Designing an antibody Fv against a MerR family regulator

The starting design is an antibody Fv that sits against a largely helical surface of a bacterial MerR family transcriptional regulator. Nothing here has been measured: the structures and all effects on binding are a model's predictions.

Target sequence, possibly a single domain: MANTHKGKPLFMISVVSEMLDIHPQTLRLYEREGLIVPSRTEGNTRLYSEEDIERLRTILSLTRDLGVNLAGVEVILSMRDKMEQMQRVMMEMMNYIQSHMAREAENAKTNSGSSLVRASKGDLVKAED

Starting design: VH: EVQLVQSGAEVKKPGESLKISCKGSGYTLTNNDIGWVRQMPGKGLEWMGIIEPNLSLIRYSPSFQGQVTISADKSITTAYLQWSSLKASDTAMYYCARDGGRIPMLYWGQGTLVTVSS VL: DIVMTQTPLSSPVTLGQPASISCRSSQSLLDSEGETYLSWLQQRPGQPPRLLIYDVSKRASGVPDRFSGSGAGTDFTLKISRVEAEDVGVYYCMQATGDTHTFGGGTKVEIK

The two are predicted to dock like this:
Amino acid sequence: MANTHKGKPLFMISVVSEMLDIHPQTLRLYEREGLIVPSRTEGNTRLYSEEDIERLRTILSLTRDLGVNLAGVEVILSMRDKMEQMQRVMMEMMNYIQSHMAREAENAKTNSGSSLVRASKGDLVKAED
Amino acid sequence: EVQLVQSGAEVKKPGESLKISCKGSGYTLTNNDIGWVRQMPGKGLEWMGIIEPNLSLIRYSPSFQGQVTISADKSITTAYLQWSSLKASDTAMYYCARDGGRIPMLYWGQGTLVTVSS
Amino acid sequence: DIVMTQTPLSSPVTLGQPASISCRSSQSLLDSEGETYLSWLQQRPGQPPRLLIYDVSKRASGVPDRFSGSGAGTDFTLKISRVEAEDVGVYYCMQATGDTHTFGGGTKVEIK
Repeated sequence: MANTHKGKPLFMISVVSEMLDIHPQTLRLYEREGLIVPSRTEGNTRLYSEEDIERLRTILSLTRDLGVNLAGVEVILSMRDKMEQMQRVMMEMMNYIQSHMAREAENAKTNSGSSLVRASKGDLVKAED
Repeated sequence: EVQLVQSGAEVKKPGESLKISCKGSGYTLTNNDIGWVRQMPGKGLEWMGIIEPNLSLIRYSPSFQGQVTISADKSITTAYLQWSSLKASDTAMYYCARDGGRIPMLYWGQGTLVTVSS
Repeated sequence: DIVMTQTPLSSPVTLGQPASISCRSSQSLLDSEGETYLSWLQQRPGQPPRLLIYDVSKRASGVPDRFSGSGAGTDFTLKISRVEAEDVGVYYCMQATGDTHTFGGGTKVEIK
């Protein structure tokens, strides 16, 4: 899921520090380097999403397990961000196509009087059923 | 068990270079920052700087910026403190410590005594 | 840099009596997340420093409960409820709230 923030829990820096055994100042250093961008409350308190935590685990895996340097991590994360953006665009295009196909199914029902396609009409997801 | 083992005592002359080491062992050190602390004879503790060893991200105390070089080799879990040209005023005990993780300063090296005299 | 000022410089104490050490920072150690990263260290003669207290008031593993920390903002205190012979040494506060870390000047505790 490219966008996972809807109703999901958010974590304070102290909780993330405990989870990953990383001092909060190291997490802030990672943010200053552009490796992680947590959200903020109105009071400027950092909140980390599950996606942010997974990104941090990826950074730790690349550096610790694979020996990747900072430049390599930046490239890998940038490519991952671009792939996620492409996935979002593809999802938008698929939603548009499904909306168009639903309109065509309604038009075909209206024009032909045949209802054999009716089962797919209300939702193209329903159509593939 | 987590341990920080520092290189042995050094006796040097002014103008010589030196690189001392702090080798970590145990399962938590590869993700934790290593700090360096100076203690001049009969004096208190002075924080010199810290390295995040995975990405080699370094922060120095303003008093030590440009005076020493901090580095690490994460493949052997070792941090380094280096001088290009020692001065007599560099005579001190040098400690490394885990200065990161959830509980900073929990693990300390045994210290490396550096003596700089003509 | 955040300056840490300790008082007193020396604290001679009768065995079994309490000792109190003060640490004051040049600016608040309360960060934007509501956390304070203030530690207390003990250095016995001839030994490396040892962590006693972290996060203002939490005792590190193996530290006797006669040691307690308190404070907020700019003012912090380490208390030893009943000083024992093994408590002789120099005590340092340390802040890790800032980007660079700093120690206090130290307080020598000795038995009079």

Numbering runs sequentially along each chain and follows no antibody scheme. Binder residues carry VH or VL, and residues without a chain label belong to the target.

VH Leu55 and VH Leu57 cover a mostly hydrophobic patch around Leu29, Tyr30 and Leu70. Arginines in CDR-H3 meet Glu18 and Asp21, while acidic VL residues face Arg28, Arg32 and Arg46. Each variant is built on the best design so far, called the reference, and compared with it.

1. Problem: VH Leu55 rests against Tyr30, Thr63 and Leu70, while VL Asp31 and VL Asp99 form salt bridges with Arg28 and Arg32, respectively. Does combining VH Leu55Asn, VL Asp31Asn and VL Asp99Gln improve, impair or maintain predicted binding? Solution: It greatly impairs it, and the reference stays. The variant cannot be placed reliably on the target. Losing a hydrophobic side chain and two complementary charges is a plausible cause, though their shares cannot be separated.

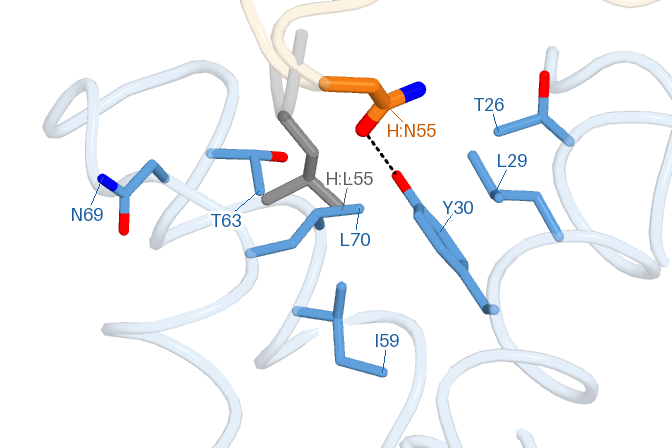
VH Leu55Asn near Tyr30, Thr63 and Leu70, with the old side chain gray, the new one orange and target residues blue. In every panel, a dashed line is a polar contact in that particular model; a bond that most other predictions lack is treated as absent in the text.

2. Problem: VH Thr30 touches Arg64, and VH Leu57 lies against Leu29, Tyr30 and Glu33. VH Arg102 touches Ser17, pairs with Glu18 and hydrogen-bonds through its backbone to Asp21. Is the variant with VH Thr30Phe, VH Leu57Thr and VH Arg102Gly affinity-enhancing, affinity-reducing or neutral? Solution: Strongly affinity-reducing in the prediction, so it is dropped. No dependable binding geometry emerges, but reduced hydrophobic cover and a more flexible CDR-H3 may contribute.

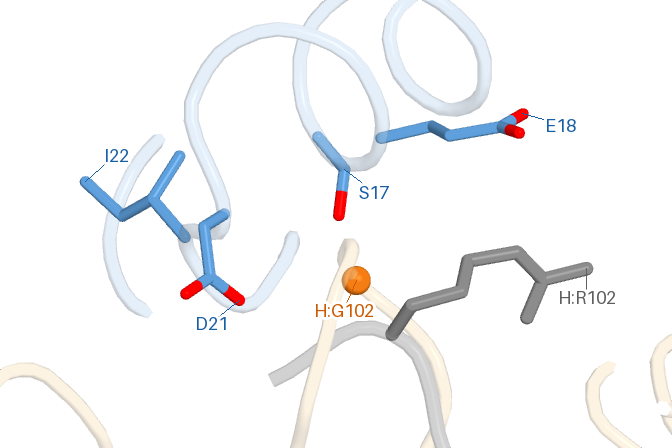
VH Arg102Gly near Ser17, Glu18, Asp21 and Ile22.

3. Problem: VH Thr30Ile and VH Arg102Leu alter the same contacts around Arg64 and Glu18, and VH Asn54Tyr replaces a residue touching Thr63. Does the set help or harm? Solution: It harms predicted binding and is discarded. The modelled complex is too uncertain for its contacts to explain why.

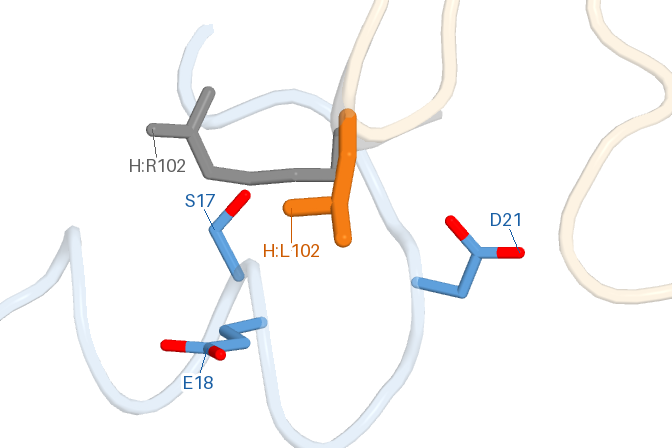
VH Arg102Leu near Ser17, Glu18 and Asp21.

4. Problem: VH Ile58 lies in CDR-H2 but makes no consistent contact with the target. Does VH Ile58Thr improve, impair or maintain binding? Solution: It is expected roughly to maintain it, and the reference is unchanged. Threonine makes no lasting contact either, which probably explains the tolerance.

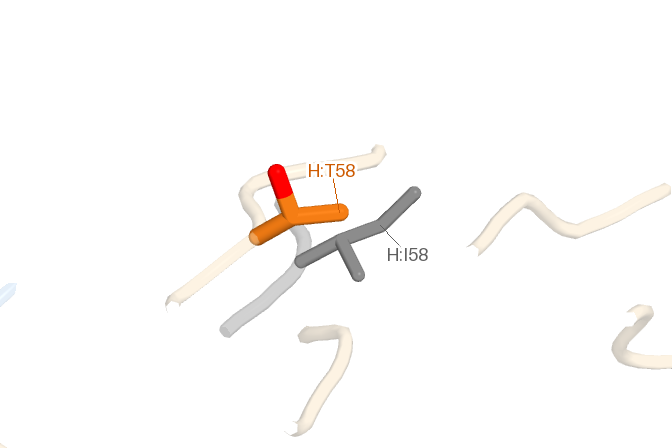
VH Ile58Thr, with no target residue near enough to draw.

5. Problem: VH Glu52 hydrogen-bonds to Tyr30, VH Arg98 pairs with Asp21, and VL Asp99 pairs with Arg32. How would you classify the combined effect on affinity of VH Glu52Ala, VH Arg98Ala and VL Asp99Pro? Solution: Affinity-reducing by prediction, so the set is not kept. Its placement on the target is unresolved. Removing these polar groups together, or constraining CDR-L3 with proline, could be responsible.

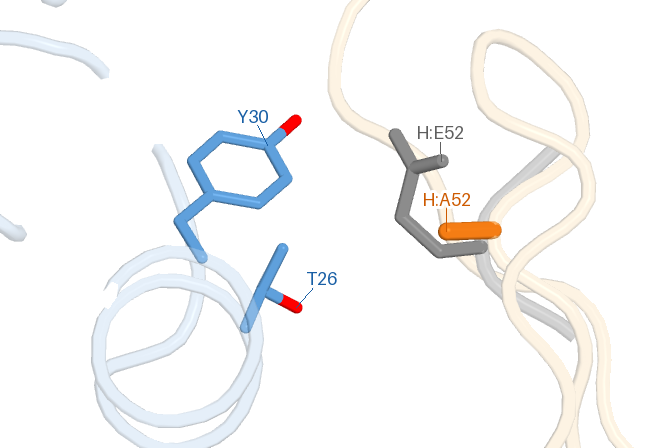
VH Glu52Ala near Thr26 and Tyr30.

6. Problem: VL Glu33 forms salt bridges with Arg28 and Arg46, hydrogen-bonds to the Arg46 backbone and touches Ile13 and Thr45. Does VL Glu33Asp help or harm? Solution: It helps predicted binding and becomes the reference. The shorter side chain gives up those bridges and settles against Ile13 and Ser14. The backbones of VH Thr30 and VH Gly100 gain hydrogen bonds to Arg64 and His23, while VH loses polar links to Thr26, Tyr30 and Asp21. The Fv may be reseating as a whole, but the contacts do not clearly explain the gain.

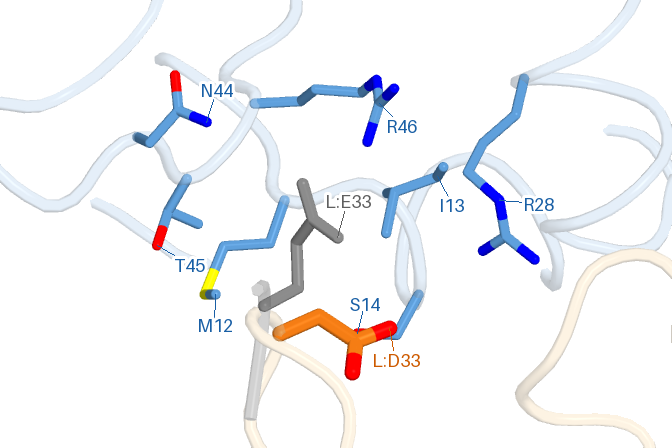
VL Glu33Asp near Ile13, Ser14, Arg28 and Arg46.

7. Problem: VH Asp99, in CDR-H3, has no regular partner on the target. Does VH Asp99Asn improve, impair or maintain binding? Solution: It is predicted to improve it and is carried forward. The asparagine only grazes His23. Elsewhere, VH Asp33 regains its hydrogen bond to Thr26 and VH Asn31 reaches Leu60, although the backbone bonds just gained disappear. The benefit is probably indirect, perhaps from removing a charge near the interface with little change in shape.

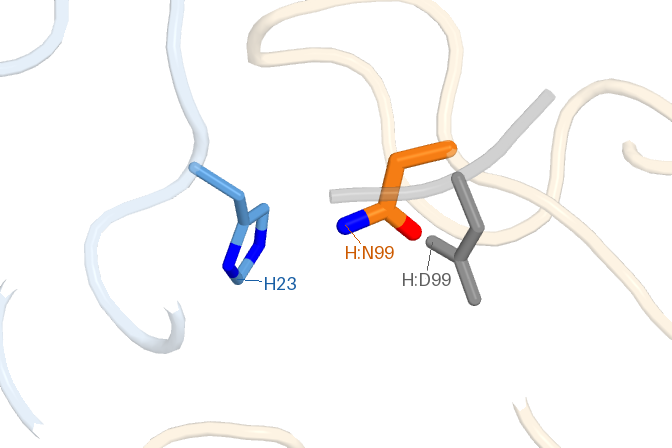
VH Asp99Asn near His23.

8. Problem: VH Leu55 now touches Thr63, Asn69 and Leu70, VH Gly101 shares a backbone hydrogen bond with His23, and VL Asp31 pairs with Arg28. Is combining VH Leu55Tyr, VH Gly101Ser and VL Asp31Ile affinity-enhancing, affinity-reducing or neutral? Solution: Strongly affinity-reducing as computed, and the reference stands. With no trustworthy structure, added bulk, restricted loop geometry and the lost charge all remain possible causes.

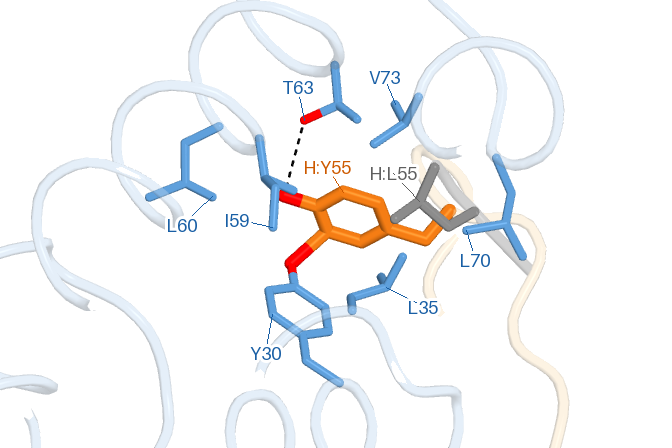
VH Leu55Tyr near Tyr30, Ile59, Thr63 and Leu70.

9. Problem: VH Pro104 lies against His23, the backbone of VL Gly98 hydrogen-bonds to Arg28, and VL His101 brushes Gln25. Do VH Pro104Leu, VL Gly98Glu and VL His101Ile together help or harm? Solution: They help modelled binding, and all three enter the reference. VH Leu104 keeps the His23 contact, and VL Ile101 fits against Gln25. VL Glu98 forms salt bridges with Arg28 and Arg46, and its backbone bonds to Gln25 and Arg28, though VH Gly101 loses its bond to His23. Charge pairing and closer packing may both contribute, but no single substitution can take the credit.

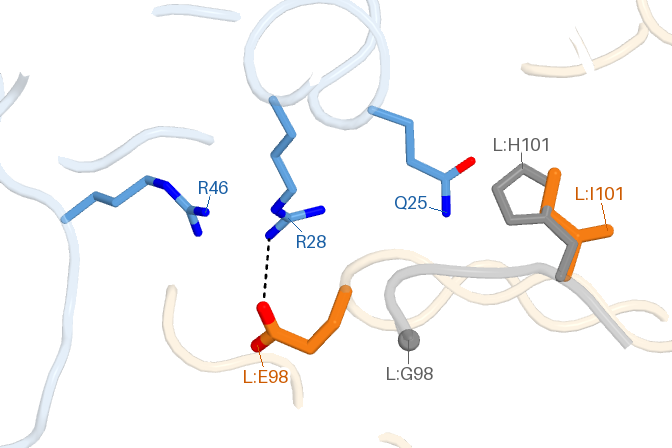
VL Gly98Glu and VL His101Ile near Gln25, Arg28 and Arg46.

10. Problem: VH Asn31 touches Leu60 and Arg64 and hydrogen-bonds to Thr63, which VH Asn54 also contacts. VH Arg102 lies along Glu18, Asp21 and Ile22. Do VH Asn31Pro, VH Asn54Asp and VH Arg102Trp together improve, impair or maintain binding? Solution: They are predicted to impair it severely and are dropped. The proline retains only Arg64, the aspartate still meets Thr63, and the tryptophan loses Ile22 and the backbone bond to Asp21. VL Glu98 also loses its bridge to Arg28, suggesting a disturbance that spreads across both chains.

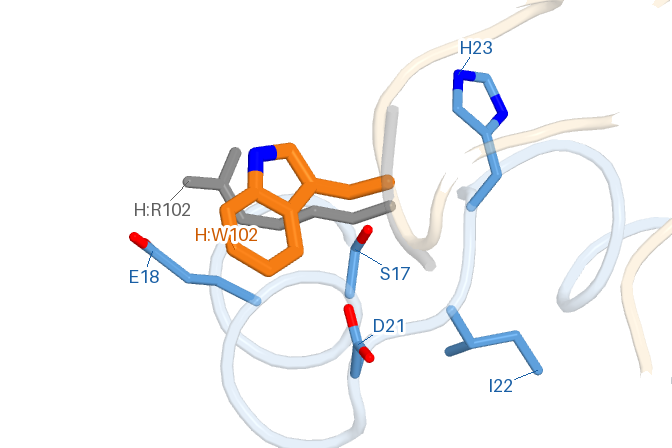
VH Arg102Trp near Glu18, Asp21 and Ile22.

11. Problem: VH Leu104 rests against His23. Would you class VH Leu104Gln as affinity-enhancing, affinity-reducing or neutral? Solution: Affinity-reducing in the model, so leucine stays. Glutamine keeps the contact and adds a hydrogen bond to His23, but VL Ile101 comes away from Gln25. The new bond may not repay the lost packing and the cost of taking an amide out of water.

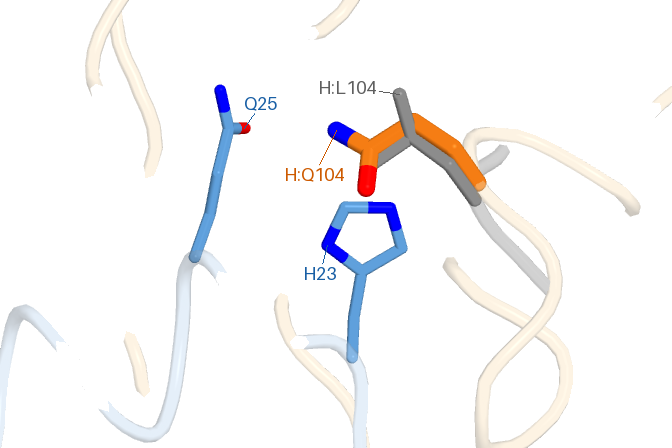
VH Leu104Gln near His23 and Gln25.

12. Problem: VH Leu55 contacts Thr63, Asn69 and Leu70. Does VH Leu55Tyr on its own help or harm? Solution: It harms predicted binding and is not kept. Tyrosine reaches further, adding Tyr30, Leu35, Ile59 and Val73 and hydrogen-bonding to the Ile59 backbone. Across the interface, VL Glu98 loses its bridge to Arg46 while VL Asp99 gains one to Arg32. These richer contacts do not explain the decline, although accommodating the ring may shift the Fv unfavorably.

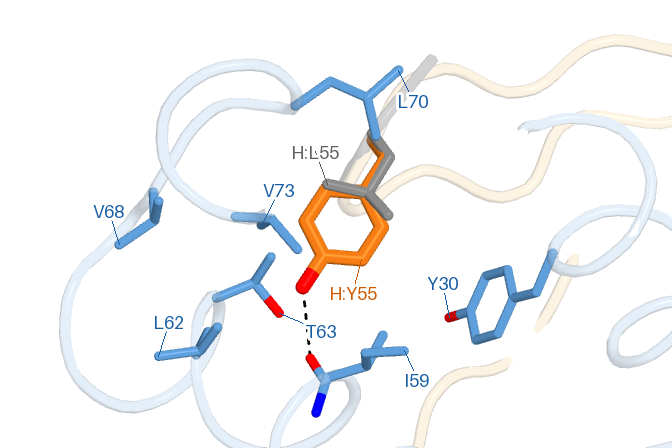
VH Leu55Tyr near Tyr30, Ile59, Thr63, Leu70 and Val73.

13. Problem: VH Asp33 touches Thr26 and hydrogen-bonds to it. Does VH Asp33Val improve, impair or maintain binding? Solution: It is expected to impair it, so aspartate stays. Valine still touches Thr26, but its side chain cannot hydrogen-bond. VH Asn31 picks up bonds to Thr26 and Arg64, while VH Arg102 loses Asp21 and Ile22. The aspartate may therefore help hold the VH loops in register.

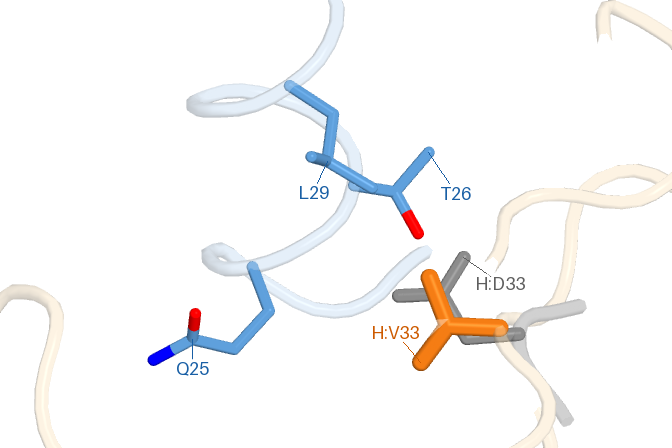
VH Asp33Val near Gln25, Thr26 and Leu29.

14. Problem: VH Arg102 contacts Glu18, Asp21 and Ile22, VL Glu98 pairs with Arg28 and Arg46, and VL Ile101 touches Gln25. Is combining VH Arg102Tyr, VL Glu98Gly and VL Ile101Asn affinity-enhancing, affinity-reducing or neutral? Solution: About neutral by prediction, leaving the reference in place. The tyrosine keeps Ile22 and the backbone bond to Asp21, the glycine only skims Arg28, and the asparagine hydrogen-bonds to Gln25. Arg28 also loses its bridge to VL Asp31 but gains a bond to the VL Ala96 backbone. The new interactions may offset the missing salt bridges.

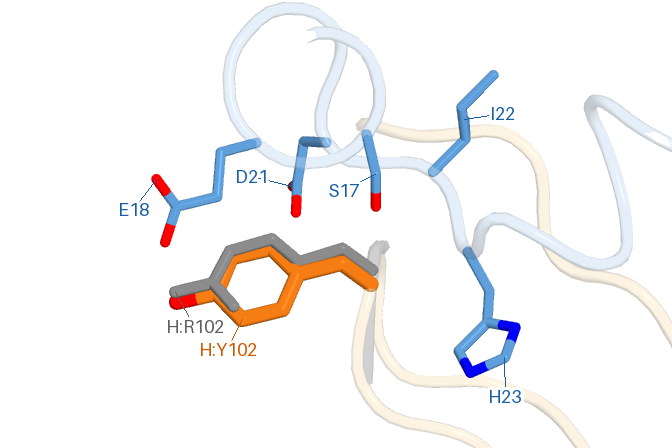
VH Arg102Tyr near Glu18, Asp21 and Ile22.

The best design overall is variant 9, which carries VH Asp99Asn, VH Pro104Leu, VL Glu33Asp, VL Gly98Glu and VL His101Ile. It is predicted to bind far better than the starting design, with moderate confidence in the modelled interface.

Final design: VH: EVQLVQSGAEVKKPGESLKISCKGSGYTLTNNDIGWVRQMPGKGLEWMGIIEPNLSLIRYSPSFQGQVTISADKSITTAYLQWSSLKASDTAMYYCARNGGRILMLYWGQGTLVTVSS VL: DIVMTQTPLSSPVTLGQPASISCRSSQSLLDSDGETYLSWLQQRPGQPPRLLIYDVSKRASGVPDRFSGSGAGTDFTLKISRVEAEDVGVYYCMQATEDTITFGGGTKVEIK

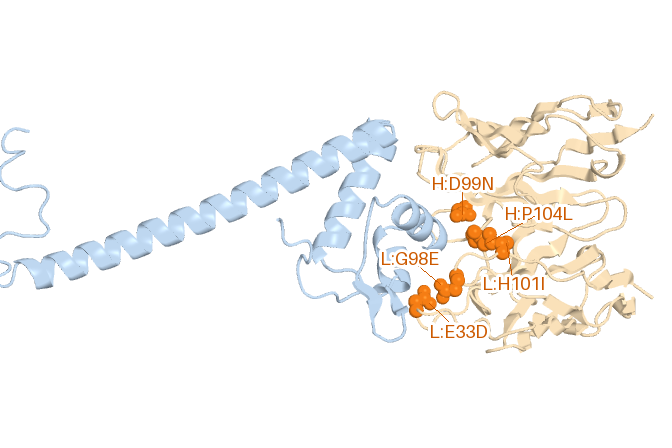
The whole final complex, with the target pale blue, the binder pale orange and side chains that differ from the start as orange spheres.

On the VH side, the predictions favor leucines at VH 55 and VH 57 over the patch around Leu29, Tyr30 and Leu70, although the latter is never varied alone. Beside them sit small polar residues, with VH Asp33 bonding to Thr26 and VH Asn31 to Thr63. In CDR-H3, neutral asparagine is favored over aspartate at VH 99, and leucine over glutamine at VH 104, against His23. VH 102 fares best in designs that keep its Ile22 contact and backbone bond to Asp21, which arginine and tyrosine can both do.

On the VL side, the predictions favor the shorter acid at VL 33, beside Ile13 and Ser14, and a CDR-L3 that engages Gln25 through its backbone and VL 101. VL Asp31 and VL Glu98 complement the basic patch around Arg28, though their salt bridges appear replaceable. The changes to avoid are tyrosine at VH 55, valine at VH 33, glutamine at VH 104, and combinations that strip established contacts without supplying others. Extra contacts alone do not ensure better predicted binding to this target.